The nanobody covers a patch of its target where a helix, bearing both charged and hydrophobic side chains, lies beside a short strand and several loops. That target is a GmrSD restriction endonuclease C-terminal domain-containing protein from Alphaproteobacteria. The structures and effects we discuss are a model's predictions, plausible but never checked by experiment.

Here is the target: MTVRLIILLSIVCSGPAGAHGGGLNSDGCHNELKKGNYHCHRNSDTPDTESRDKPLRHTPYWRDLYSYRSYPTNISTGFYTDMKCPTNIDHVVSLKDAHESGGFNWSSSKRTRFANDKSNHVPSCRVINSSKGSSTPKDFFRKSSDGRGMDYEIKDRCAYVEIYFKVKKKYNLSFTNNAPEVFAQCGIALK

And here is the starting nanobody: QVQLVESGGGLVQAGGSLRLSCAASGSISSIIDTGWYRQAPGKQRELVATIEIGGDTYYADSVKGRFTISRDNAKNTVYLQMNSLKPEDTAVYYCRHIPIGRGGLGRYWGQGTQVTVSS

The two are predicted to dock like this:
């Protein structure tokens, strides 16, 4: 018997019941794509139901695990800069950051709740949002990953840091990949 | 644009209470978060409590259970009720608004109100 971790184990089925498939071991797990690795499927259900993933499994991040429903911002000046621009919604704690900080343990319903929690949403210039990506505060304040210098001047860094901190506390997420000095400059002690 | 005025500071004995007010002039409908910070002499400013537009609150561990933040939308005012005050609560207290779409305009700070707690 070969065991393999599944990138996406248990897909939440919001569609037809006929999407189920695949063979499973006694706990719904088996090797499928590569020898010597472990992955899990539930007996009777397809991997398209994320709610079937067991807690404490390290599920790789996929954006589709977080059922985010976008909405118009109706505002022409983003949160991070003074410039007028087309805006969309930025997740202040990105979905990937949340996932890697503890969201890999969440149920599908908690992932959906996080993605749609407006306390983690700010309007952002689309170009700023794209440049930020999944960065933590330290990385977002640095030059872009391509080394071309600062892409943009972030005007009120501490407003951003405060929201980021509060969201992570609200969801009991780890600060392991964060630099404490970035928060201390904003009056926030990481413990 | 929006002006913030803190009031309610003063001198109080340890164990006493004070209520701070942060009154805003102008519209606050675009504010997503309001917070109280404090700064003791020679120390860095620290976050004390916040209230979001939806009513959710946050408290620093050092004040949890003793301080309560609240909001009166009709008066455009946020309050910080401070009970069981300790000498280590002595600081200048600042109010701050965080606007939703005015990036880089975190200038919505008040001028501060002094709180002094004597033992």

Numbering runs sequentially along each chain, with no antibody scheme. At the outset, the binder's CDR2 faces target K166 and K170 on the helix, its framework meets target E162, G187 and I188, and CDR1 and CDR3 both reach target F79. Each candidate makes one substitution in the running best and is compared with it.

## Leucine at 98

We begin in CDR3 with I to L at position 98, which is predicted to impair binding severely. The isoleucine rests against target F79 and A159; with leucine, the model cannot place the binder reliably. The two are isomers, so branching may matter here as well as hydrophobicity.

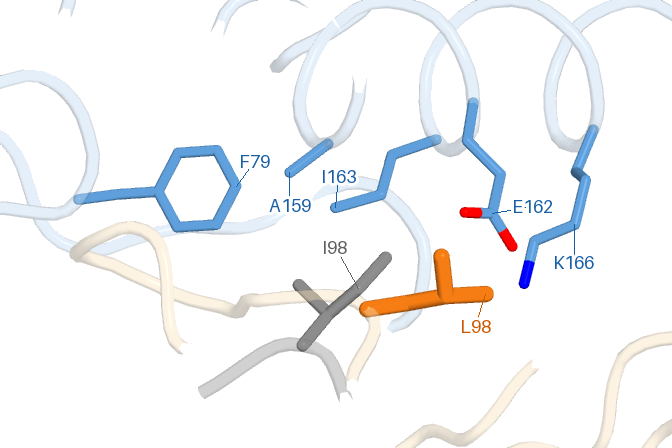
I to L at position 98 near target F79, A159 and E162, with the old side chain gray, the new one orange and the target blue. Only one of the repeated predictions is pictured each time, with dashes for its possible hydrogen bonds; a bond that most other predictions lack is treated as absent in the text.

## Tyrosine at 32

In CDR1, Y replaces I: the substitution I to Y at position 32 is a large predicted loss. The isoleucine leans on target F79, while the tyrosine candidate has no dependable docking. A bulky ring may be hard to accommodate, and we keep the starting design.

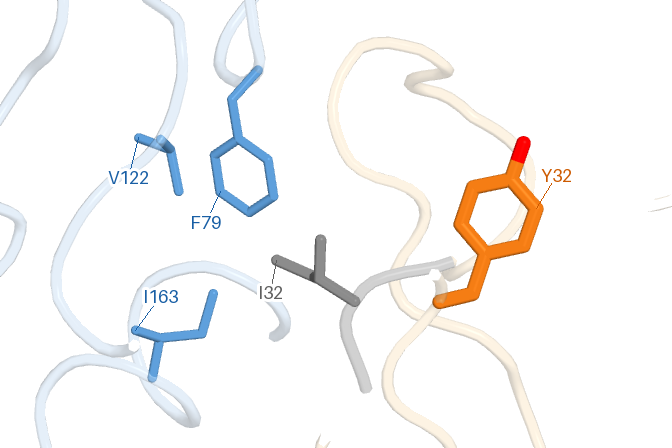
I to Y at position 32, with target F79, V122 and I163.

## Lysine at 104

Next, G to K at position 104 is expected to hurt badly. This CDR3 glycine has no lasting contact, yet the model loses confidence in the complex without it. Perhaps the loop needs its flexibility, or lysine is unwelcome near target K155 and R157.

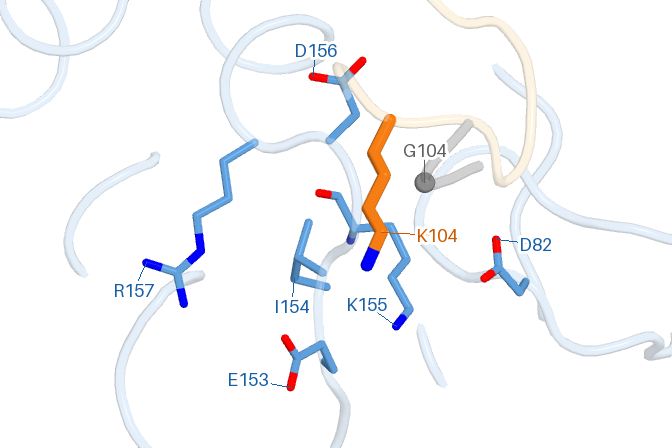
G to K at position 104, with target D82, K155, D156 and R157.

## Lysine at 98

With I to K at position 98, the candidate comes out far behind in the prediction. Isoleucine's contacts with target F79 and A159 give way to an uncertain placement. Burying a charge among nonpolar groups is generally costly, though the leucine result suggests that shape counts too.

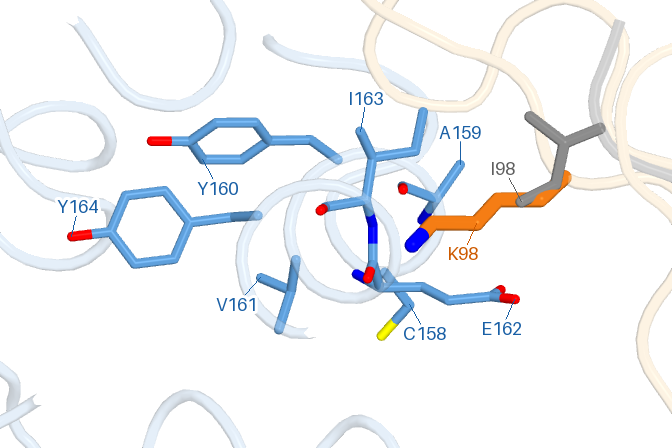
I to K at position 98, with target A159, E162 and I163.

## Valine at 32

Trimming I to V at position 32 is predicted to impair binding sharply. Again no trustworthy complex emerges. Valine is a carbon shorter and may lack the reach that lets isoleucine meet target F79.

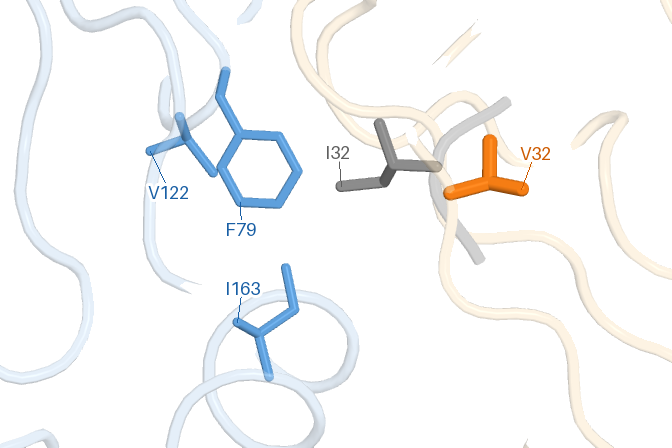
I to V at position 32, with target F79, V122 and I163.

## Proline at 105

Back in CDR3, L to P at position 105 is a predicted loss. Leucine only grazes target D82, and proline makes no persistent contact. Binder R96 gains a salt bridge to target E162, and binder I98 reaches E162 and I163, so proline may reshape the loop at a cost these gains do not repay.

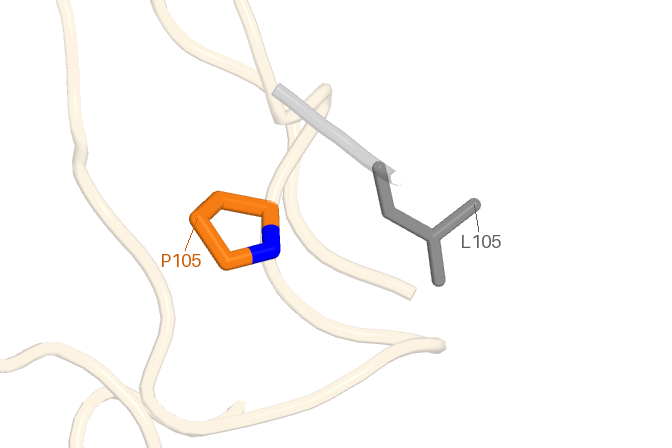
L to P at position 105, with no target residue near enough to draw.

## Glutamate at 103

Changing G to E at position 103 is expected to help greatly. Neither residue holds a contact with the target, but the neighboring binder R102 now lies against target K155. Glutamate may settle CDR3 into a useful shape, although the contacts hardly explain so large an effect. This candidate becomes the running best.

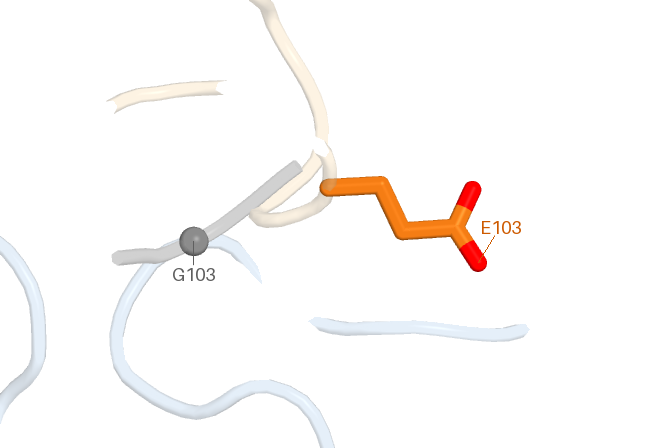
G to E at position 103, with no target residue within drawing range.

## Valine at 102

Next door, R to V at position 102 comes out well behind in the prediction. The arginine lies along target T81, D82 and K155, and its backbone hydrogen-bonds to that of target G78. Valine merely brushes D82. New contacts at binder positions 32 and 52 do not compensate, suggesting that the long arginine anchors CDR3.

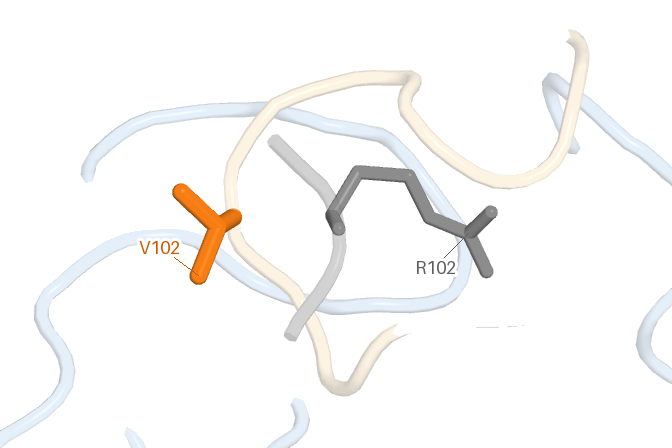
R to V at position 102, with no target residue close enough to show.

## Tyrosine at 105

The substitution L to Y at position 105 brings a large predicted loss. In the running best, leucine touches target D156; tyrosine has no stable partner. Binder R107 takes up D156 and other contacts form, but binder R102 loses its backbone bond to target G78, R96 leaves target A159, and Y58 leaves target K166. Like proline, tyrosine seems to disturb the loop around it.

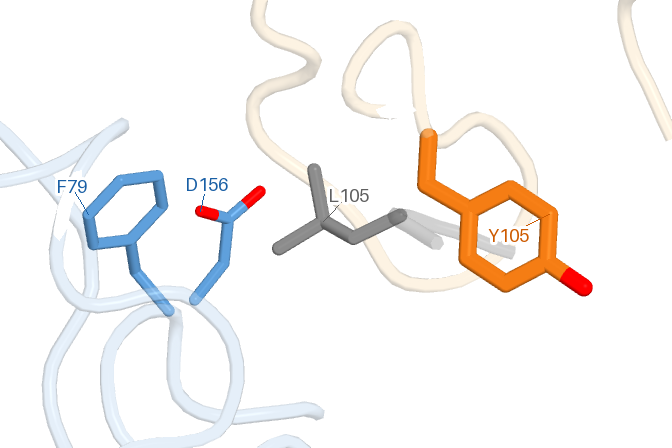
L to Y at position 105, with target F79 and D156.

## Glutamine at 50

Moving to CDR2, T to Q at position 50 is expected to hurt considerably. Threonine sits against target K166 and hydrogen-bonds to it, whereas glutamine leaves the docking unresolved. Both can form hydrogen bonds, so the extra length is the likelier problem.

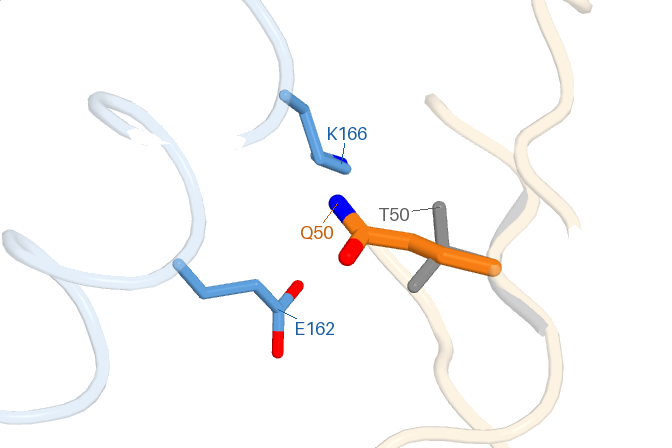
T to Q at position 50, with target E162 and K166.

## Leucine at 32

The substitution I to L at position 32 is predicted to improve binding. By this stage isoleucine only skims target I163, while leucine nestles against both I163 and S119. Binder Y37 and T50 close in on target E162, and binder L47 on target F165, even as binder D33 and T50 release target K166. Leucine branches farther from the backbone, which may fill this space better. We carry it forward alongside E103.

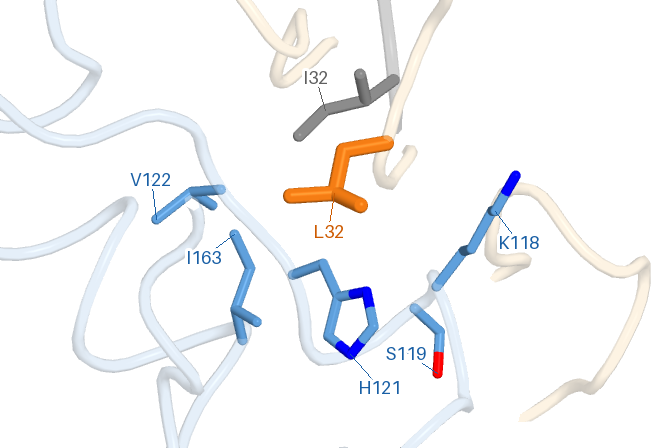
I to L at position 32, with target S119, V122 and I163.

## Aspartate at 52

Shortening E to D at position 52 yields a predicted gain. The CDR2 glutamate touches target S119 and K166 and pairs with K170, but sits near the like charge of target D117. Aspartate keeps S119, forms salt bridges with both lysines and is no longer close to D117. Binder D33, D56 and Y58 also gain contacts with K166. The shorter acid appears to position its charge better, and it joins the running best.

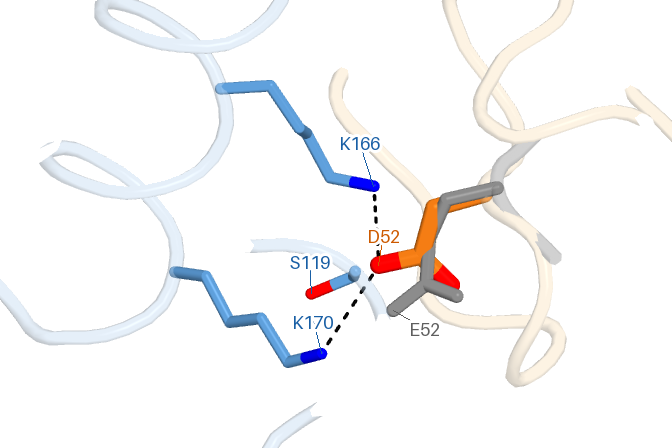
E to D at position 52, with target S119, K166 and K170.

## Histidine at 58

With Y to H at position 58, the prediction is essentially unchanged. Either CDR2 ring lies against target F165, K166 and K169, suggesting that a flat side chain suffices. Binder D56 switches its salt bridge from target K170 to K166, and binder D33 loses its own. Tyrosine stays.

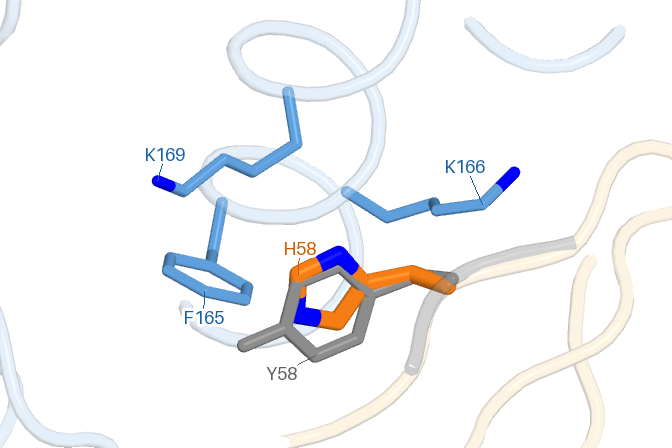
Y to H at position 58, with target F165, K166 and K169.

## Glycine at 108

Swapping Y to G at position 108 is expected to make little difference. Neither residue at this end of CDR3 engages the target consistently, so the ring probably contributes little. The running best stands.

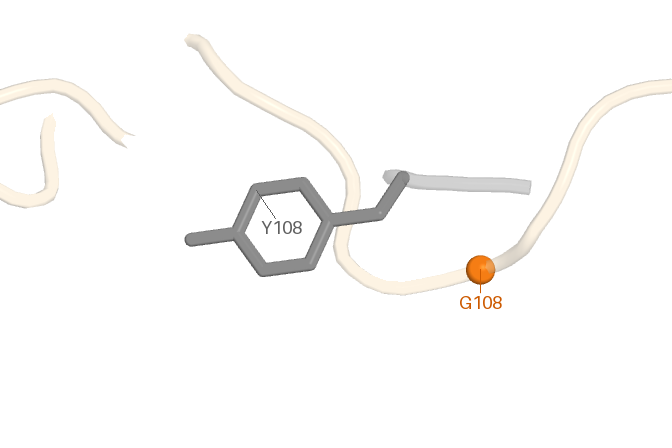
Y to G at position 108, with no target residue near enough to appear.

## Phenylalanine at 32

The candidate with L to F at position 32 comes out behind in the prediction. Phenylalanine keeps target S119 and I163 and adds V122. However, binder D52 and I53 lose S119, and D52 loses its salt bridge to target K170. The ring may crowd CDR2 away, so we retain leucine.

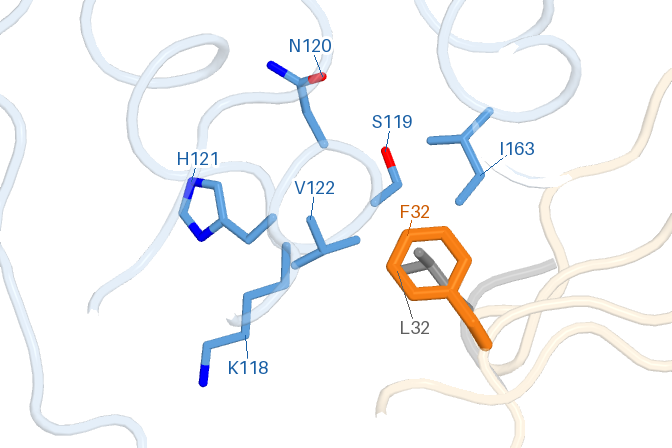
L to F at position 32, with target S119, V122 and I163.

## Arginine at 108

The substitution Y to R at position 108 is about neutral in the prediction. Like tyrosine, arginine finds no lasting partner, even with target D156 in the vicinity. As with glycine, the position seems tolerant, and we leave it alone.

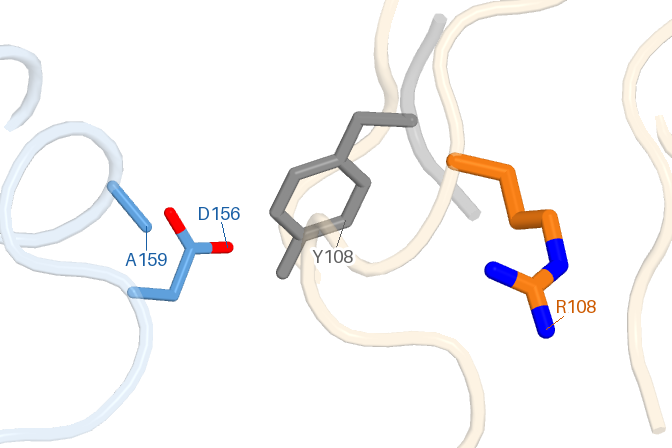
Y to R at position 108, with target D156 and A159.

## What the predictions favor

The overall best combines G to E at position 103, I to L at position 32 and E to D at position 52. It has a confidently modelled interface and comes out far ahead of the start in the prediction.

Its sequence is: QVQLVESGGGLVQAGGSLRLSCAASGSISSILDTGWYRQAPGKQRELVATIDIGGDTYYADSVKGRFTISRDNAKNTVYLQMNSLKPEDTAVYYCRHIPIGREGLGRYWGQGTQVTVSS

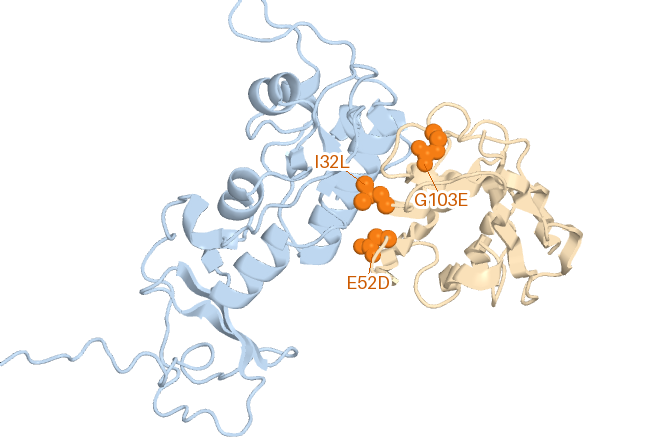
The whole final complex, with the target pale blue, the binder pale orange and the side chains that differ from the start as orange spheres.

Along the target's helix, the predictions favor acids facing K166 and K170: a short aspartate at binder position 52, supported by D33 and D56. They favor a ring at 58, tyrosine or histidine, over target F165, and compact threonine at 50. In the framework, binder Y37 hydrogen-bonds to target E162 and L47 meets F165, G187 and I188, though neither was varied.

At the hydrophobic contacts, shape matters. The model prefers leucine at binder position 32, against target S119 and I163, but isoleucine at 98, against F79, A159 and I163. In the rest of CDR3, it favors arginine at 102, which ends up bonded to target D82 and the backbone of F79, followed by glutamate, glycine and leucine. The untested binder R96 and I100 hold target D156 and P123, while position 108 seems free to vary.

The predictions argue against rings or valine at 32, leucine or lysine at 98, glutamine at 50, valine at 102, lysine at 104, and proline or tyrosine at 105. They also caution against assuming that a CDR3 residue is unimportant just because it makes no direct contact.